# A nanobody against a DUF3572 domain-containing protein

The starting design is a 118-residue nanobody that sits against the helices of a DUF3572 domain-containing protein from Sphingomonadales. All structures and changes in binding described here are predictions, not measurements.

Target: MRPEHPDGKQQAPANGEEAGTLALMALAWTLNDERRAERLLALTGLDADALRAGIGNPATLRAVLEFLADHEPDLIGCADALGIEPTALVAARWELGR

Starting nanobody: QVQLQESGGGLVQAGGSLRLSCAASGTIFSGYITGWYRQAPGKEREFVATIFFDDKPAYADSVKGRFTISRDNAKNTVYLQMNSLKPEDTAVYYCAVIRLDGGFRAYWGQGTQVTVSS

Structure prediction before any mutation:
């Protein structure tokens, strides 16, 4: 059971498609800062071609969320920028892993 | 040298509409991640909308259903259609492109002011 917001928005994704969308937004946020993006690529082992090929791949999107989940300042910064709770990003990771 | 130029901002009444444009030189938008961000006075720059390699869009919850991002690759231009504008949409809007060529780098425009009055 998931809580519902008066605005019609959920804090956590209800399914894999919603989780994938959150991961894509998180990816875009991560890549718009040069140093953060370099850390993402270095820690995940993904390069630019792999990101392009894998943008619809749950495993690739999960790797982005795992990167954020392991780096609390980035997790909080991403959630603030997206207007969601940090737990929504963590839930999205679980959805893409299952 | 990459240059991005936003246009289409201005003053509009609440409930109104604006269409922002971002034209690029020195790079192309096709094949890269592009998007719009905004910054209100005294606040951090926040995500608004992005369009990915496959032209699929994603939006911040606060603008979903009201804003539409699109890309015209022939004109090398990205757009943000903003409908049902609210005073809290008042901000400087920036476009950005994220290049992933061997390393990567984000490039930003100078911004265009949007002011929504009641």

With each chain numbered sequentially, the nanobody's CDR2 lies over target Leu24, Met25, Ala28, Arg52 and Ile55. CDR3 reaches target Leu31, Asn32, Ala37, Leu41 and Ala48, while the framework meets target Met25, Asn32, Ala81 and Leu82. Each step makes substitutions in the parent, the best nanobody so far, and is judged against it.

## The CDR3 base and the CDR2 face

What does Ile98Phe do in CDR3? It is predicted to be strongly deleterious. Ile98 packs against target Leu31 and Asn32, but the variant cannot be placed with confidence. The ring may be too bulky, though that is uncertain without a reliable structure.

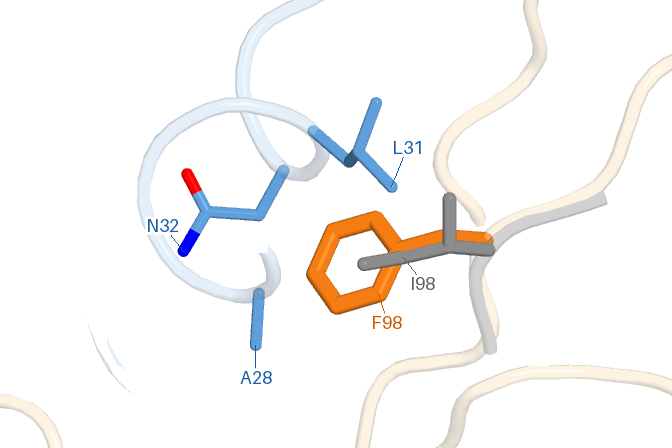
Ile98Phe, overlaid on the parent's pose near target Ala28, Leu31 and Asn32, with the old side chain gray, the new one orange and target residues blue. These views use one predicted model apiece and draw its polar contacts as dashes; a bond that most other predictions lack is treated as absent in the text.

How does Phe53Trp in CDR2 fare together with Ile98Ser? The pair is predicted to be strongly beneficial and becomes the parent. Trp53 keeps the phenylalanine's contacts with target Arg52 and Ile55. Ser98 still touches target Leu31, and its hydroxyl allows hydrogen bonds to that residue's backbone and to target Asn32. Nanobody Ala106 and Trp108 gain hydrogen bonds too, while Gly31 loses one and Phe104 leaves target Leu41. The new polar network plausibly helps, but neither substitution is tested alone.

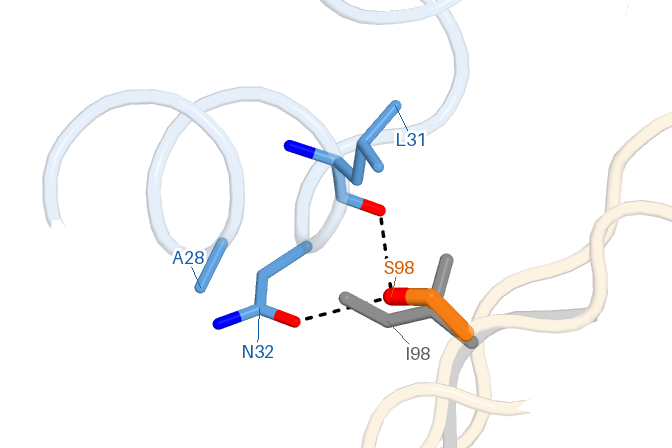
Ile98Ser beside target Ala28, Leu31 and Asn32.

What follows from Phe52Leu in CDR2? The change is predicted to be strongly deleterious. Phe52 touches both target Leu24 and Ile55, whereas leucine reaches only Leu24. The ring's span probably matters, since hydrophobicity alone does not preserve the contact.

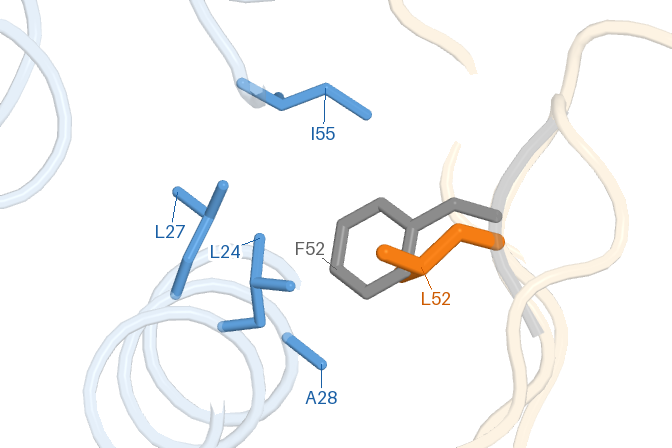
Phe52Leu among target Leu24, Leu27, Ala28 and Ile55.

And Phe52Asp combined with Ser98Tyr? A strongly deleterious effect is predicted, and no reliable pose emerges. Aspartate would bring charge to the nonpolar target Leu24 and Ile55, and tyrosine would put a ring where serine hydrogen-bonds to target Leu31 and Asn32. Either could be responsible.

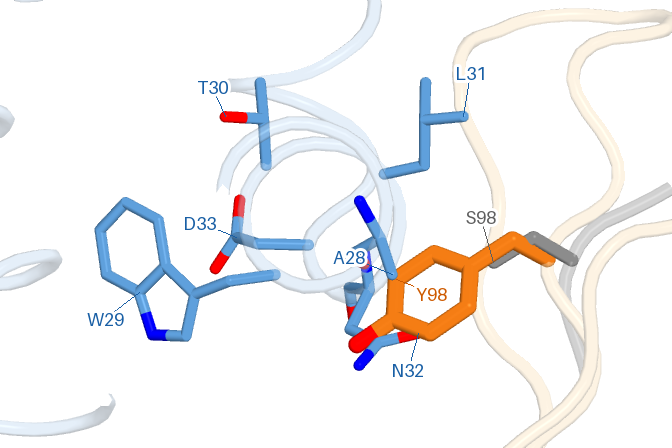
Ser98Tyr, overlaid on the parent's pose beside target residues Ala28 through Asp33.

What happens with Ala58Pro, further along CDR2? It is predicted to be beneficial and is carried forward. Like alanine, proline rests on target Met25. Nanobody Phe52 gains target Ala28 and Asp101 forms a salt bridge with target Arg52, although Lys56 leaves target Leu24. Proline restricts the backbone, which may help seat CDR2.

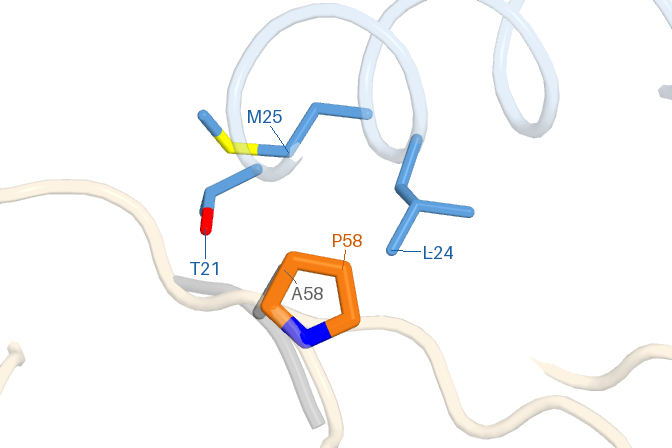
Ala58Pro near target Thr21, Leu24 and Met25.

How does Ala96Pro fare at the base of CDR3? This proline is predicted to be deleterious. Ala96 only grazes target Asn32 and Pro96 packs against it, so contacts do not explain the loss. Proline lacks a backbone NH and may disturb the nanobody's own strand.

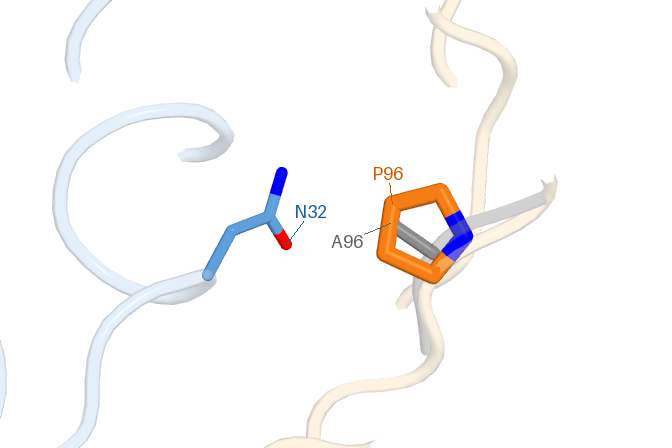
Ala96Pro beside target Asn32.

What comes of pairing Phe52Gly with Val97Ile? The combination is predicted to be strongly deleterious, with its position on the target left uncertain. Glycine removes a ring that now touches target Leu24, Leu27, Ala28 and Ile55, while Val97 only brushes target Asn32. The missing ring is the likelier cause, though it is not isolated.

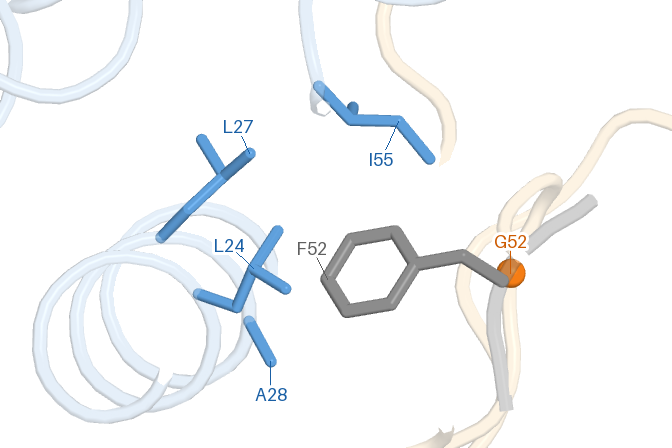
Phe52Gly, overlaid on the parent's pose among target Leu24, Leu27, Ala28 and Ile55.

What about Thr50Ile in CDR2 with Val97Gln? Together they are predicted to be strongly deleterious. Ile50 adds target Met25 to the threonine's contact with Ala28, and Gln97 finds no lasting partner. Nanobody Leu100 gains a backbone hydrogen bond to target Arg52, but Asp101 loses its salt bridge and Phe52 loses target Leu27 and Ala28. Isoleucine may crowd the neighboring ring, or glutamine may unsettle CDR3.

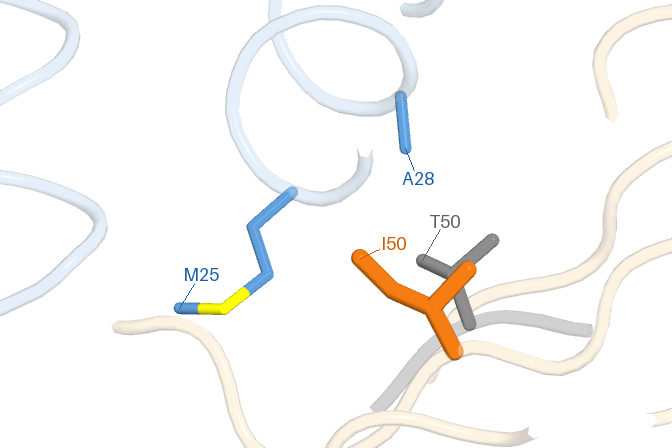
Thr50Ile against target Met25 and Ala28.

## The Arg52 patch and the CDR3 loop

What is the effect of Trp53Asp in CDR2? It is predicted to be strongly deleterious. Tryptophan lies on target Arg52 and Ile55, while aspartate scarcely reaches the arginine despite its opposite charge. The Asp101 salt bridge also goes, as does the contact of nanobody Phe52 with target Ala28. This patch seems to reward a broad surface over a short acid.

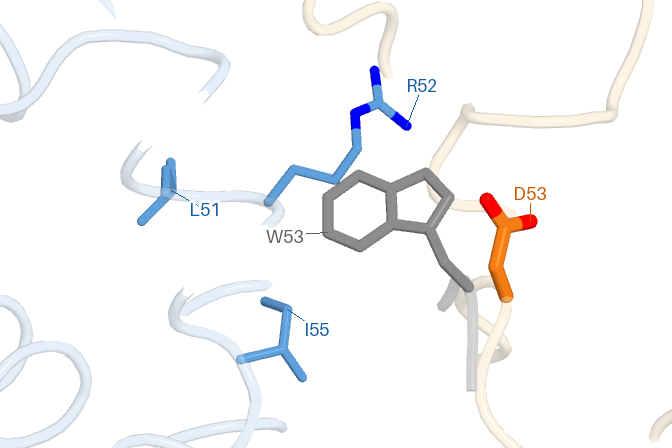
Trp53Asp near target Leu51, Arg52 and Ile55.

How do Trp53Tyr and the CDR3 substitution Phe104Val work together? They are predicted to be beneficial, and both enter the parent. Tyr53 keeps a ring on target Arg52 and Ile55, and Val104 covers target Leu31, Ala37 and Leu41 as phenylalanine does. Nanobody Leu100 gains target Leu51, while Asp101 loses its salt bridge. Smaller side chains may let the loops settle better, but the credit cannot be divided.

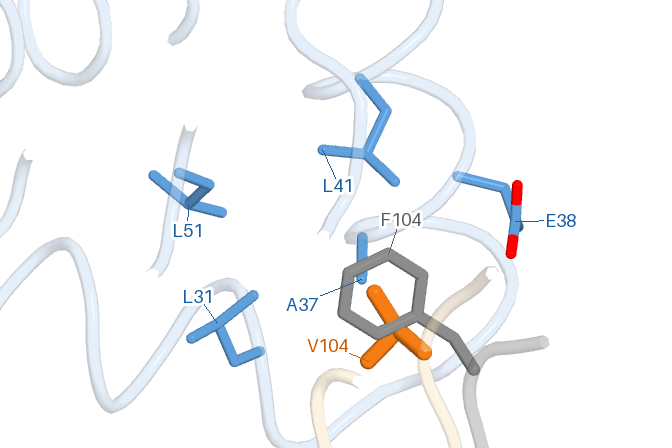
Phe104Val among target Leu31, Ala37, Glu38, Leu41 and Leu51.

What results from Tyr53Ile with Leu100Val in CDR3? The outcome is predicted to be strongly deleterious. Ile53 keeps target Arg52 but misses Ile55. Leu100 packs against target Leu31, Ala48, Leu51 and Arg52, whereas valine packs only against Ala48, with a backbone hydrogen bond to Arg52. Nanobody Val104 also loses target Leu41. Both replacements appear too short for their sites.

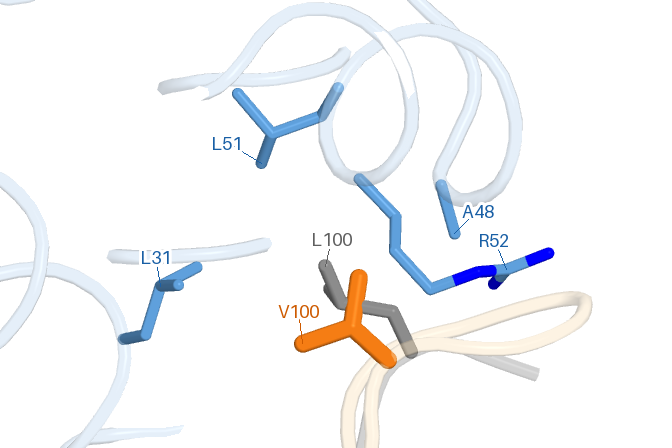
Leu100Val near target Leu31, Ala48, Leu51 and Arg52.

## The CDR2 edge and the CDR3 tip

Does Tyr59Asn, at the end of CDR2, change anything? It is predicted to be deleterious. Tyrosine's faint contact with target Met25 disappears, while nanobody Tyr53 gains a hydrogen bond to the backbone of target Arg52. These shifts explain little, and Tyr59 may instead support the nanobody's own structure.

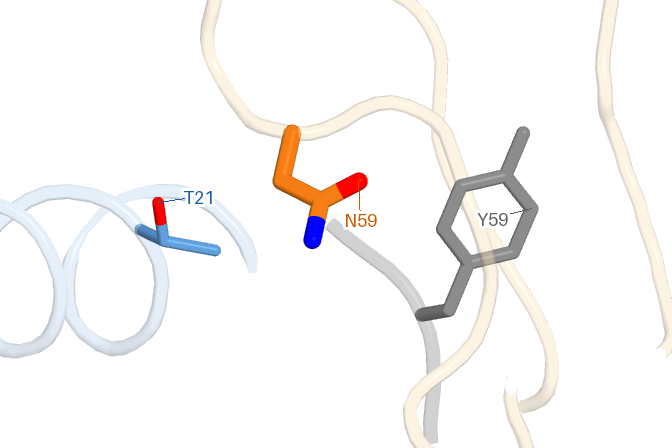
Tyr59Asn near target Thr21, with the parent overlaid on the new pose.

What do Gly103Arg and Val104Ile bring to CDR3? The pair is predicted to be neutral, so the parent stays. Gly103 grazes target Ala48, and arginine instead grazes target Glu38 without forming a salt bridge. Ile104 keeps the valine's partners, though nanobody Leu100 loses target Ala48. Isoleucine's similar branched shape probably preserves the fit.

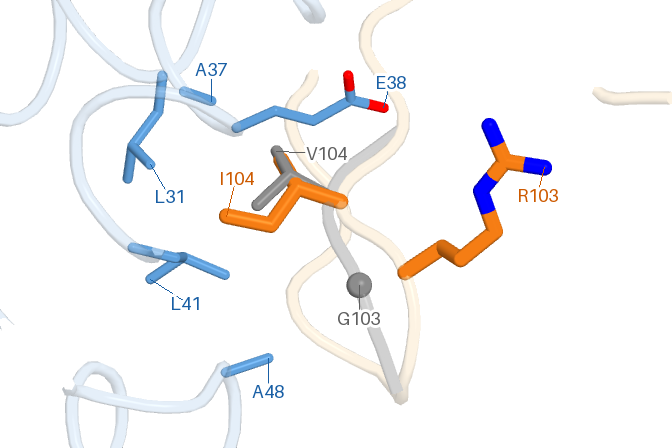
Val104Ile and Gly103Arg near target Leu31, Ala37, Glu38, Leu41 and Ala48.

How does Pro58Val fare alongside Val104Leu? This combination is also predicted to be neutral and is not kept. Val58 adds target Thr21 and Leu24 to Met25, and Leu104 trades target Leu31 for Glu38. Nanobody Lys56 regains target Leu24 as Phe52 loses target Ala28. Both sites seem to tolerate other aliphatic residues, though opposing effects could cancel.

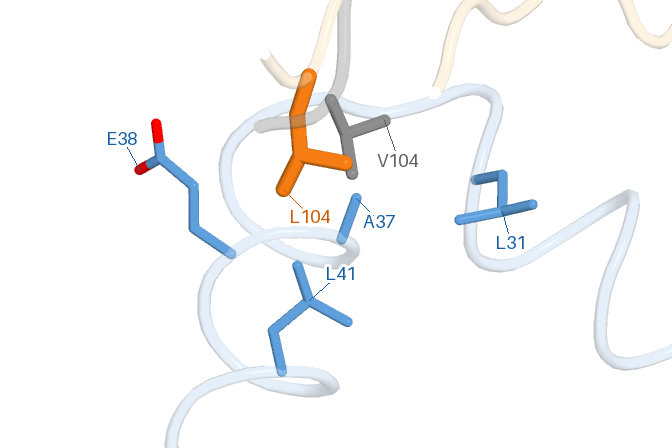
Val104Leu among target Leu31, Ala37, Glu38 and Leu41.

What if Tyr59Thr accompanies Val104Tyr? The result is predicted to be strongly deleterious. Thr59 skims target Met25 as tyrosine does. Tyr104 hydrogen-bonds to the backbone of target Leu31 and gains Glu34 but loses Leu41, and nanobody Tyr37 leaves target Trp29. A large polar ring may suit this nonpolar patch poorly, but losing Tyr59 could also contribute.

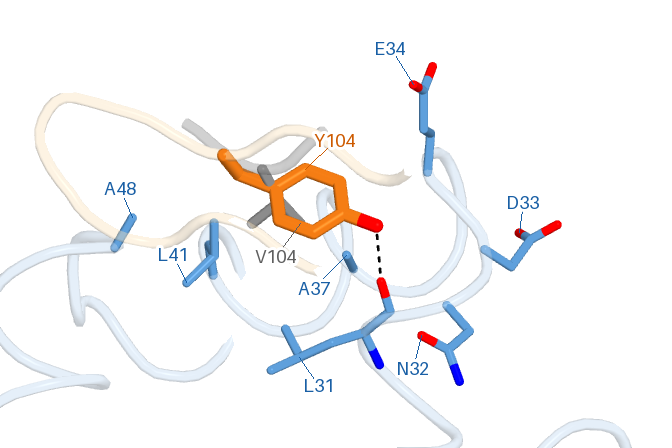
Val104Tyr near target Leu31, Asn32, Glu34, Ala37, Leu41 and Ala48.

What does Gly102Asn do at the CDR3 tip? It is predicted to be neutral, leaving the parent in place. Both residues make only glancing contact with target Ala48, so the added amide probably faces solvent.

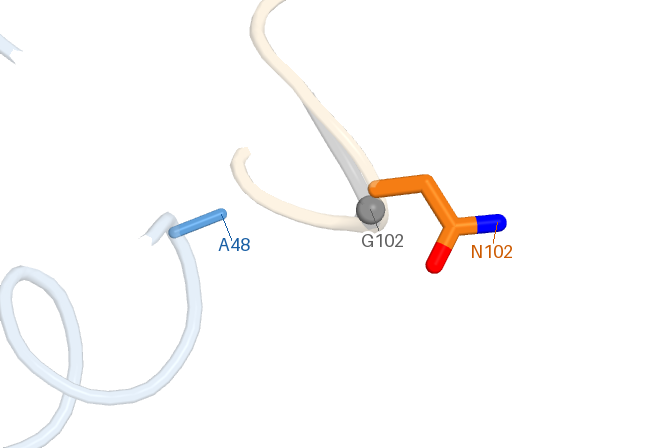
Gly102Asn beside target Ala48.

And Tyr59Asp together with Val97Ile? The two are predicted to be deleterious. The light contacts of position 59 with target Met25 and position 97 with target Asn32 persist, while nanobody Tyr37 loses target Trp29. Direct contacts offer no clear cause, though every variant lacking Tyr59 falls behind its parent.

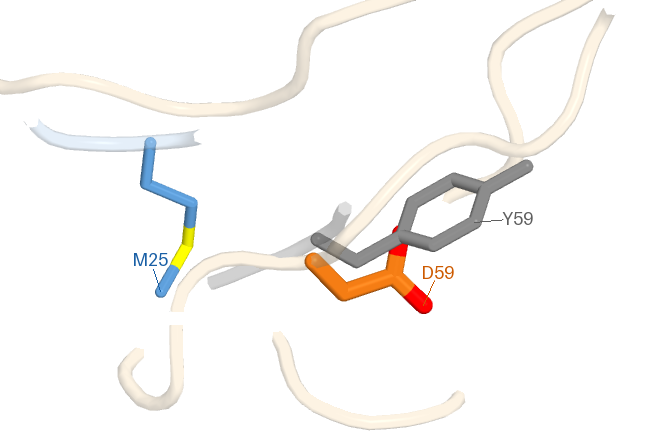
Tyr59Asp beside target Met25.

## What the target wants

The best design differs from the start by Phe53Tyr, Ala58Pro, Ile98Ser and Phe104Val. Its modelled interface is confident, and the combined change is predicted to be strongly beneficial.

Final nanobody: QVQLQESGGGLVQAGGSLRLSCAASGTIFSGYITGWYRQAPGKEREFVATIFYDDKPPYADSVKGRFTISRDNAKNTVYLQMNSLKPEDTAVYYCAVSRLDGGVRAYWGQGTQVTVSS

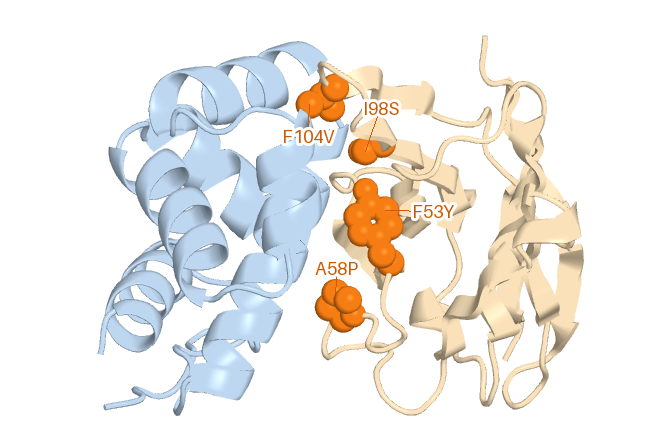
The final complex, with the target pale blue, the nanobody pale orange and side chains that differ from the start as orange spheres.

In CDR2, the predictions favor phenylalanine at 52 across target Leu24, Leu27, Ala28 and Ile55, an aromatic ring at 53 on target Arg52 and Ile55, and proline or perhaps valine at 58 on target Met25. In CDR3, they favor a small hydrogen-bonding serine at 98 beside target Leu31 and Asn32, leucine at 100 reaching target Leu51, and an aliphatic residue at 104 against target Ala37 and Leu41. Much of this evidence comes from paired substitutions. Framework Tyr37, Phe47 and Trp108 also carry the modelled interface but are never varied.

The predictions argue against shrinking 52, putting an acid at 53, a ring at 98 or proline at 96, and replacing Tyr59. Isoleucine at 50, valine at 100 and tyrosine at 104 are suspect, though each is seen only in a pair. Throughout, the predictions favor well-fitted nonpolar surfaces with hydrogen bonds around target Asn32, and an added contact does not by itself make a design better.